A minibinder for a probable inosine/xanthosine triphosphatase

The target is a probable inosine/xanthosine triphosphatase from the Parcubacteria group, possibly one domain of the full protein. The site is the exposed face of a helix and the strands beside it, where charged and hydrophobic side chains lie close together.

Target sequence: MNVAVASKNPVKIEAVRKAFAAVWESGVEVVSCSVDATKDQPFDDETPIGAKHRAFEALKASGADLGVGLEGGIDARPEGYFVTGWCAIADTAGKITYGRSFGVPIPAYVVDRMKKEGKELGDIVDELLDKKNTKQAEGFFGFATKNMVTREKGYIDMVVAALAPRVFPEFYKE

Starting binder, a helical design of 74 residues: MEDGITWEENYERMERADYEYLAEKAERRAERAERGLGEATAEEEVDSYRRFMREHGAVISEENIYSYFRLLFQ

This is the structural model for those sequences.
């Protein structure tokens, strides 16, 4: 079984490999592909739609059996704003399954700055820390939790969650 | 698929419908905010999404639509 992930980011590629290995011990080959990604900061339903598009673009570019899209975004809830990640897994029958990571709260003033300045979350976090490249290493999850949770863990969890309807189809049938 | 199109053709239709749906949603949200109206209901958003899929000839199951919007509004 060939699985294409729509990213060249080593953390995302390895997370997809680990998630599939946890479900199928052998017979899974993971390849990466480049996707024309926007720099938009997804909110709400933009995030899973973006993950879906990445998953199908991976299928189109690779001819794999499964395409995997990972997208981070912000949920605007009555309880506040939360950063979360979405995984979409698409196949050549057109089936889509989704998984979602845990959400990490962000302060409203950070979101206000993002909107006001037209910047992504990572840019604002870098300014607050007077640092660069939080997007590349631990991202917001690591920053906000003082490295108690890694970006890789979040990616693994959302991919495993997206696999659930494929490993237990009799439960998810309606 | 169900209407005889390939998954690639269907994906292209869905992609276009998705982008147009998101654009209209953003415009309606801004207009509602200017008029002092609340957010659209989940049912209104689902109906809008169905319309865009139908208008672009994109095939998507009701289970996928329902699951998708339930995850957003939990």
């Amino acid at each position: 079984m060939n699985v294409a992930v729509a990213s060249k980011n080593p953390v995302k590629i390895e997370a997809v490999r680990k998630a599939f290995a946890a479900v199928w011990e052998s017979g899974v080959e993971v390849v990466s592909c480049s996707v024309d990604a926007t720099k938009d900061q997804p909110f709400d339903d933009e995030t899973p739609i973006g993950a879906k598009h990445r998953a199908f673009e991976a299928l189109k570019a690779s001819g794999a059996d499964l395409g995997v899209g990972l997208e981070g975004g912000i949920d605007a809830r009555p309880e506040g704003y939360f950063v979360t990640g979405w995984c979409a897994i698409a196949d050549t029958a057109g089936k889509i399954t989704y998984g979602r990571s845990f959400g990490v709260p962000i302060p409203a003033y950070v979101v206000d700055r993002m909107k006001k300045e037209g910047k992504e979350l990572g840019d604002i976090v870098d300014e607050l820390l007077d640092k660069k490249n939080t997007k590349q290493a631990e991202g917001f999850f690591g920053f906000a939790t003082k490295n108690m949770v890694t970006r890789e863990k979040g990616y693994i969890d959302m991919v495993v969650a997206a696999l659930a309807p494929r490993v237990f189809p009799e439960f998810y049938k309606e | 698929m169900e209407d005889g199109i390939t998954w690639e053709e269907n994906y292209e239709r869905m992609e276009r419908a998705d982008y147009e749906y998101l654009a209209e949603k953003a415009e309606r949200r801004a207009e509602r905010a200017e008029r002092g109206l609340g957010e659209a209901t989940a049912e209104e958003e689902v109906d809008s999404y169905r319309r865009f899929m139908r208008e672009h000839g994109a095939v998507i199951s009701e289970e996928n639509i329902y699951s998708y919007f339930r995850l957003l509004f939990q």

Structures and binding outcomes alike come from a prediction model's assessment of the interface, and none is measured. The binder's first helix lies along the target helix, from about D45 to K60, while its third helix reaches target strand residues W86, Y98 and R100. Each step alters the template, meaning the best design so far, and is compared with it.

The first step replaces E with K at position 15, and by the model the variant is more likely to bind. On the binder's first helix, E15 sits close to the like charge of target E57. Lysine forms a salt bridge with that glutamate and also rests against target H53, so the gain probably comes from turning repulsion into attraction. Binder E12 also picks up a salt bridge to target K60, while coming near target E57. K15 is carried forward.

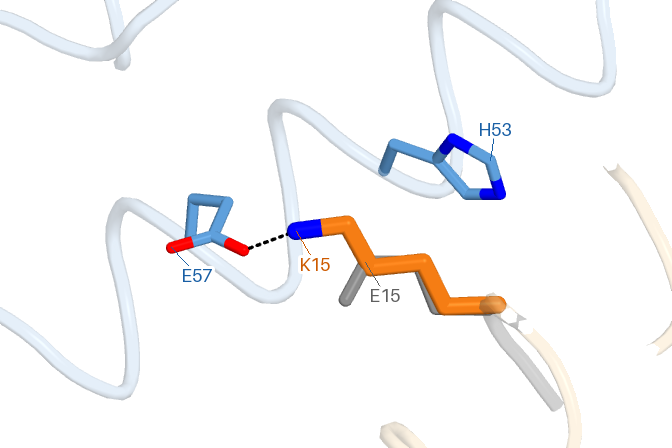
E to K at position 15 beside target H53 and E57, with the old side chain gray, the new one orange and target residues blue. Here and below, any dashes link polar atoms that lie close in one sampled model; the text goes by what most predictions agree on, which may be fewer bonds.

Next come W to T at position 7 and Y to S at position 19, which together make predicted binding far less likely. In the template, W7 lies against target F56, L59, K60 and T92, and binder Y19 leans on target H53. The variant has no reliable placement on the target. Small polar side chains presumably cannot cover what the rings cover, though the loss cannot be assigned to either replacement alone.

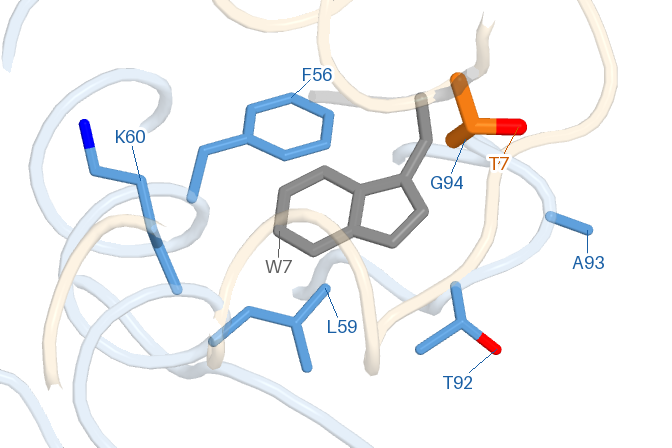
W to T at position 7, overlaid on the earlier pose, with target residues including F56, L59, K60 and T92.

With L to H at position 22, the model finds binding much less likely. This first-helix leucine makes a hydrophobic contact with target I49. The model cannot place the variant with confidence, but a flat, more polar ring is plausibly a poor partner for isoleucine.

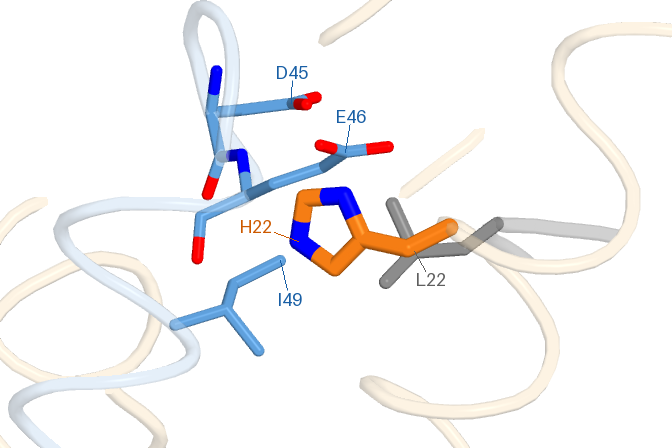
L to H at position 22, overlaid on the earlier pose near target D45, E46 and I49.

Replacing Y with F at position 11 also leaves the design far less likely to bind, by the model. The tyrosine sits against target H53, F56 and E57, and hydrogen bonds to E57 and the backbone of H53. No dependable pose emerges for the variant. Phenylalanine lacks only the hydroxyl, which suggests that those hydrogen bonds matter and that a ring alone is not enough.

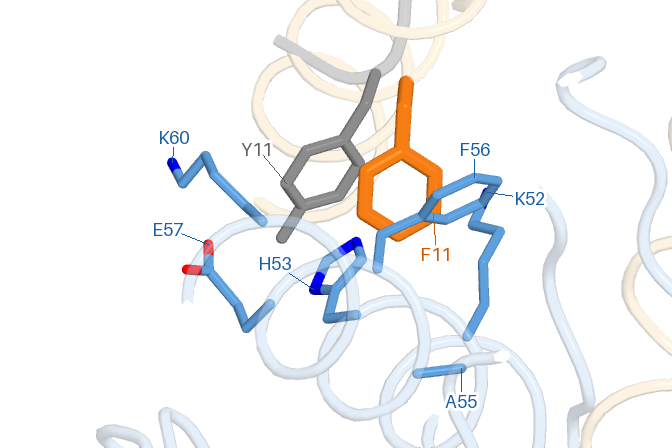
Y to F at position 11, overlaid on the earlier pose, with target residues including H53, F56 and E57.

N to D at position 64 leaves the predicted likelihood of binding about the same. On the binder's third helix, N64 touches target I96 and hydrogen bonds to its backbone. Aspartate only grazes I96, and binder M14 loses contact with target K52, so these contacts seem to count for little. The template keeps N64.

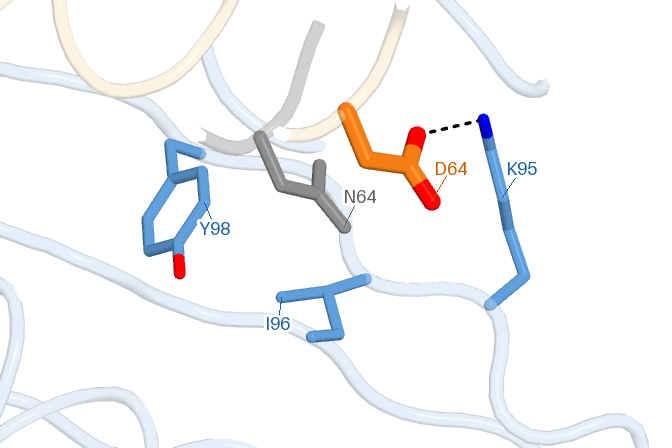
N to D at position 64, with target K95, I96 and Y98.

The step from D to H at position 18 makes binding much less likely in the model. Binder D18 forms a salt bridge with target K52, hydrogen bonds to target H53, and fits against both I49 and H53. The variant cannot be placed reliably. Histidine is bulkier and has no negative charge, so it probably suits this spot beside a lysine poorly.

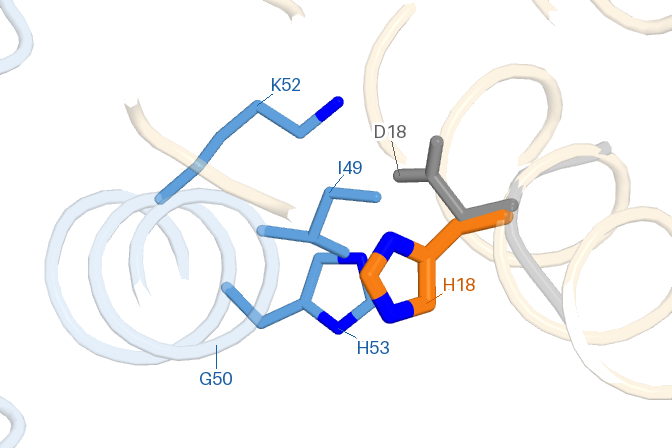
D to H at position 18, overlaid on the earlier pose near target I49, G50, K52 and H53.

Y to M at position 68 gives a design that the model rates more likely to bind. Both side chains reach from the third helix to target P48, I49 and Y98, so the contacts at this position do not explain the gain. Flexible methionine may settle more easily into this hydrophobic patch. Nearby, binder N64 gains a hydrogen bond to the backbone of target G94, and binder L72 now meets target W86. M68 joins the template.

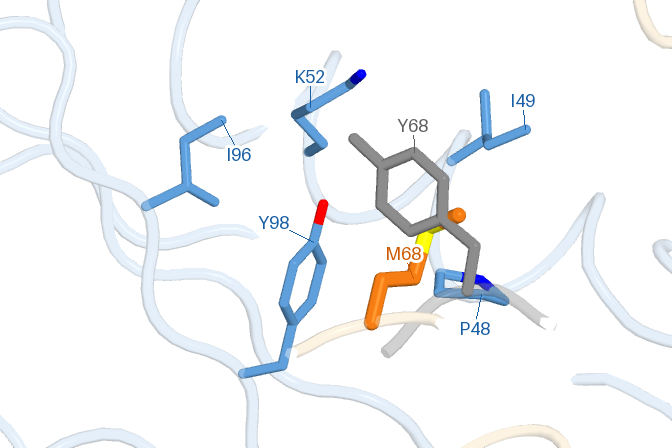
Y to M at position 68, with target residues including P48, I49 and Y98.

Replacing D with S at position 18 makes predicted binding far less likely. The model finds no convincing pose, and serine offers no charge to maintain the aspartate's salt bridge to target K52. Since a smaller residue and a larger one both fare badly, bulk alone is an unlikely explanation. The carboxylate's bonds to target K52 and H53 appear to be what matters.

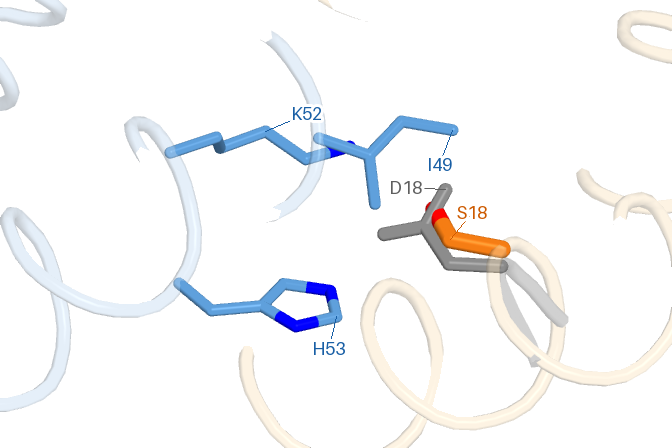
D to S at position 18, overlaid on the earlier pose near target I49, K52 and H53.

The next step pairs R to Q at position 29 with L to R at position 72, and the result is less likely to bind, by the model. Binder R29 forms a salt bridge with target D44, while binder L72 rests on target D44, D45 and W86. Neither new residue holds a steady contact, even with acidic partners near position 72, and binder M14, K15 and L22 each lose a contact too. Either replacement or both could be responsible.

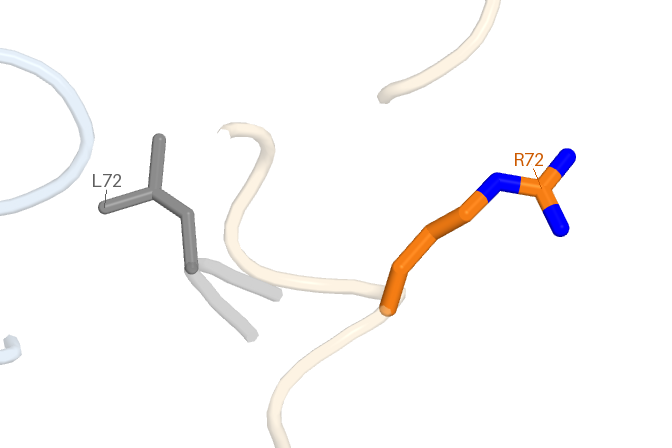
L to R at position 72, with the old binder overlaid on the new pose and no target residue close enough to draw.

E to P at position 2 and F to V at position 52 together make the design more likely to bind, according to the model. Binder position 2 lies in the opening loop and binder position 52 in the second helix. Neither touches the target steadily before or after, so contacts do not explain the result. An effect on the binder's own shape is possible, and neither replacement can be credited alone. Both are carried forward.

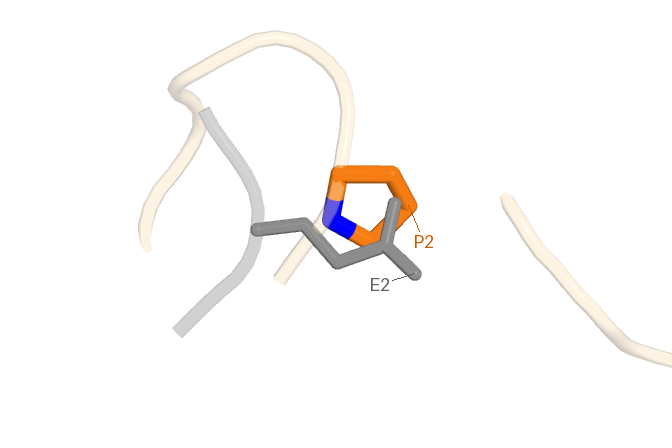
E to P at position 2, with no target residue close enough to draw.

After L to Y at position 71, predicted binding is less likely. The third-helix leucine lies against target W86 and Y98, with a backbone hydrogen bond to target R100. Tyrosine lies against W86 and R100, and its backbone bonds to target R77 instead. Binder R70 loses its salt bridge to target E174, and binder N64 its bond to target G94, suggesting that the larger ring shifts this helix on the strands.

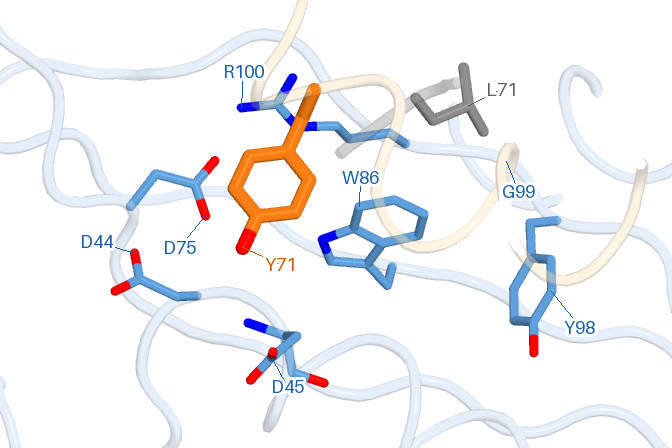
L to Y at position 71, with target residues including W86, Y98 and R100.

Combining M to G at position 14 with Y to D at position 19 lowers the modelled likelihood of binding. Glycine gives up the methionine's contacts with target K52 and F56, and aspartate scarcely reaches target H53, where the tyrosine rests. Lost packing is a reasonable explanation, and glycine may also loosen the first helix, but the two replacements cannot be separated.

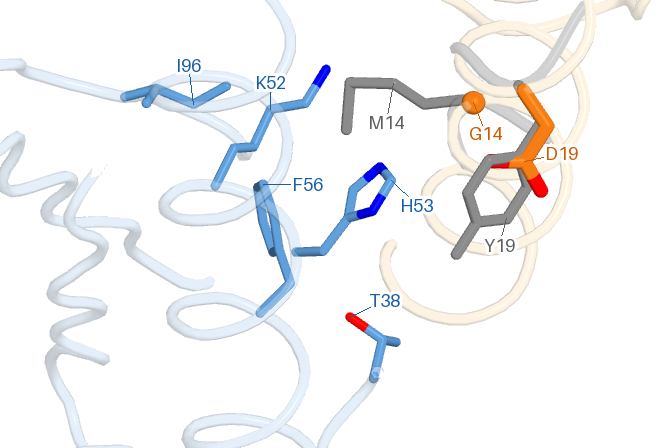
M to G at position 14 and Y to D at position 19, with target residues including K52, H53 and F56.

With N to E at position 64, the design is about as likely to bind as the template, by the model. Glutamate keeps a hydrogen bond to the backbone of target I96, but loses the packing there and the bond to target G94. The salt bridge from binder R70 to target E174 also goes, apparently at little cost. Position 64 tolerates either acidic residue, and N64 stays.

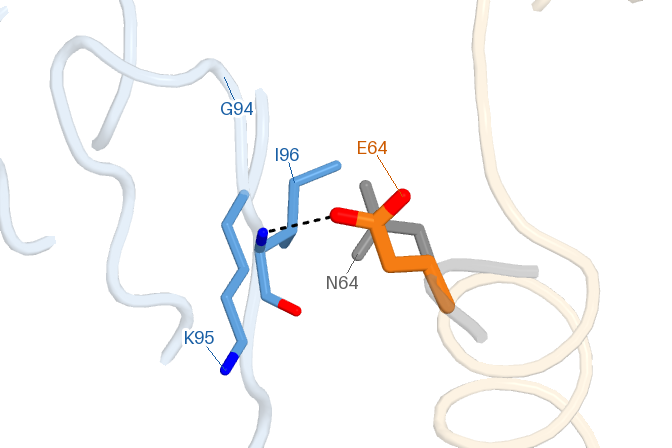
N to E at position 64, with target G94, K95 and I96.

The model judges Y to S at position 21 far less likely to bind. From the first helix, the tyrosine lies against target I49 and hydrogen bonds to target D45. The variant has no trustworthy pose. Serine retains a hydroxyl but is probably too short to do either job.

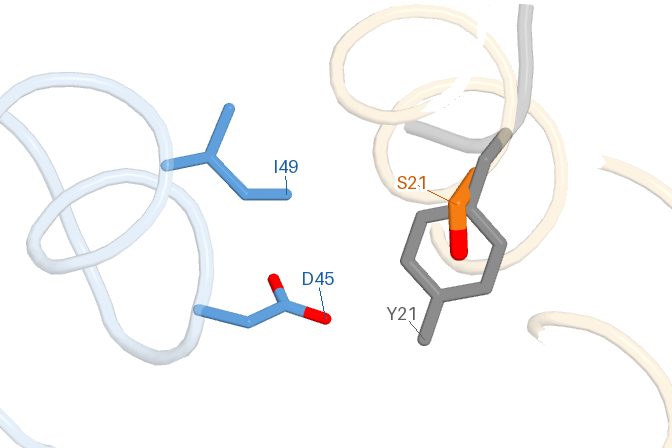
Y to S at position 21, overlaid on the earlier pose near target D45 and I49.

K to N at position 15, made with N to Y at position 64, leaves predicted binding much less likely. Binder N15 loses the salt bridge to target E57 and only brushes target H53, while binder D18 loses its hydrogen bond to that histidine. Binder Y64 still touches target I96, but trades the bonds to the strand backbone for packing and a hydrogen bond with target K52. The lost salt bridge fits the lesson of the first step, though the bulky tyrosine may contribute.

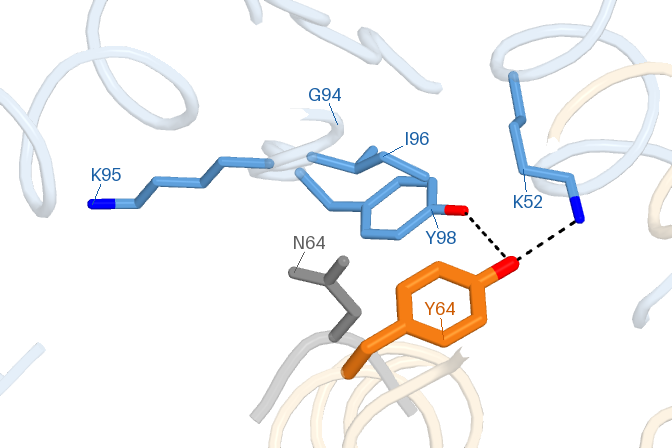
N to Y at position 64, with target residues including K52, G94 and I96.

Y to E at position 21 yields a variant far less likely to bind in the model. The tyrosine's contacts with target D45 and I49 disappear, and binder M68 loses touch with I49 as well. D45 may repel the glutamate, but neutral serine also fares badly, so the common cause is more probably the loss of the tyrosine's reach and packing.

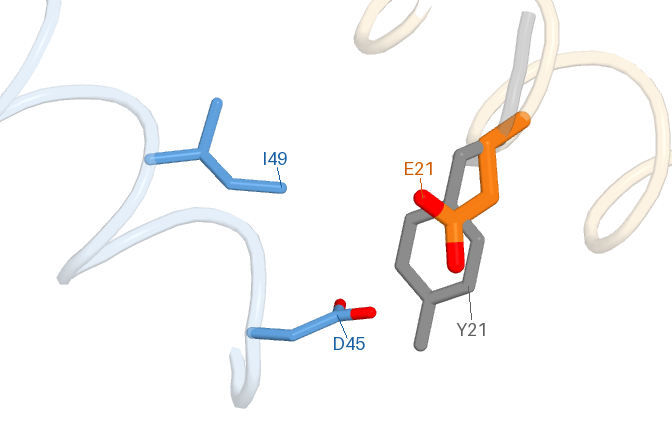
Y to E at position 21, with target D45 and I49.

Replacing E with W at position 12 makes binding less likely, by the model. Binder E12 forms a salt bridge with target K60, whereas tryptophan finds no steady contact. The replacement removes a like-charge pairing with target E57, but the salt bridge seems to be worth more than that relief.

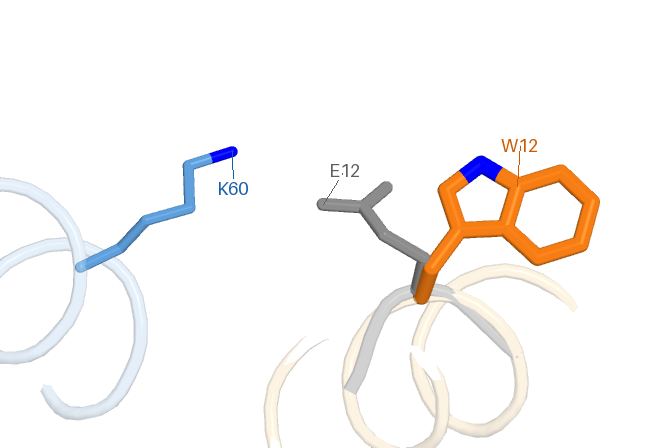
E to W at position 12, with target K60.

With Y to R at position 49, predicted binding is far less likely. Binder Y49 reaches from the second helix to hydrogen bond with target K52. The variant cannot be positioned confidently. Arginine would put a positive charge beside the lysine in place of a hydrogen bond acceptor, which may account for the loss.

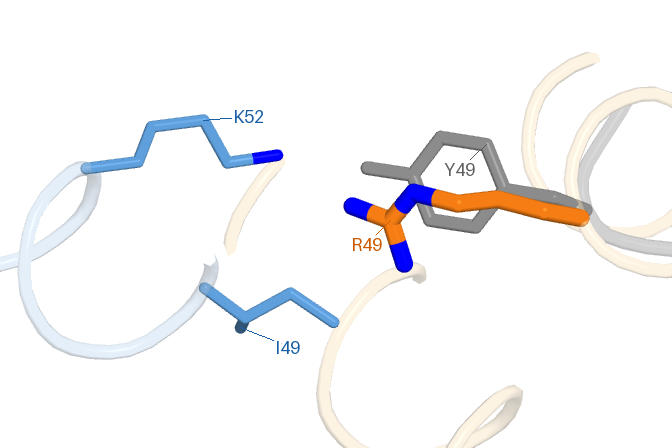
Y to R at binder position 49, overlaid on the earlier pose near target I49 and K52.

The best design overall carries E to P at position 2, E to K at position 15, F to V at position 52 and Y to M at position 68. By the model it is far more likely to bind than the start, and its interface is predicted with confidence.

Final binder sequence: MPDGITWEENYERMKRADYEYLAEKAERRAERAERGLGEATAEEEVDSYRRVMREHGAVISEENIYSMFRLLFQ

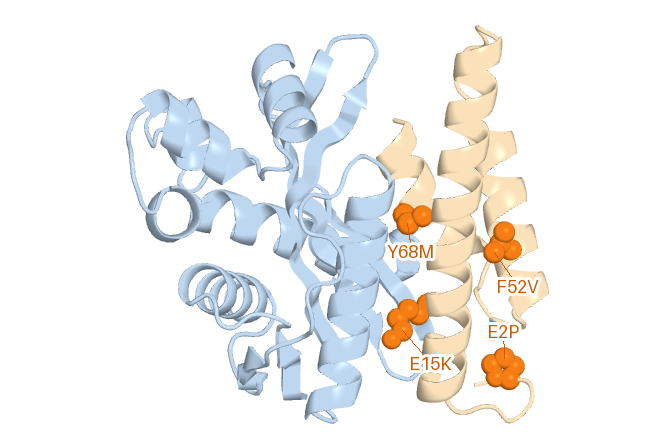
The final complex, with the target pale blue, the binder pale orange and the side chains that differ from the start as orange spheres.

The predictions favor a binder whose first helix matches the target helix's charges while covering its hydrophobic surface. For charge, that means aspartate at binder position 18 facing target K52 and H53, lysine at 15 facing target E57, and glutamate at 12 facing target K60. Tyrosines at binder positions 11, 21 and 49 supply hydrogen bonds, the first two with packing as well, and leucine at 22 covers target I49. Large side chains at binder positions 7, 14 and 19, along with binder R29 and L72, also look useful, though the evidence comes only from paired replacements.

On the third helix, the predictions prefer nonaromatic hydrophobic side chains to tyrosine, with methionine at 68 and leucine at 71, while position 64 accepts asparagine, aspartate or glutamate. They disfavor removing the hydroxyl at binder position 11 or the carboxylate at 18, trading the packing residues at 21 and 22 for more polar ones, and placing an acid at 15 or arginine at 49, where each would face a like charge on the target.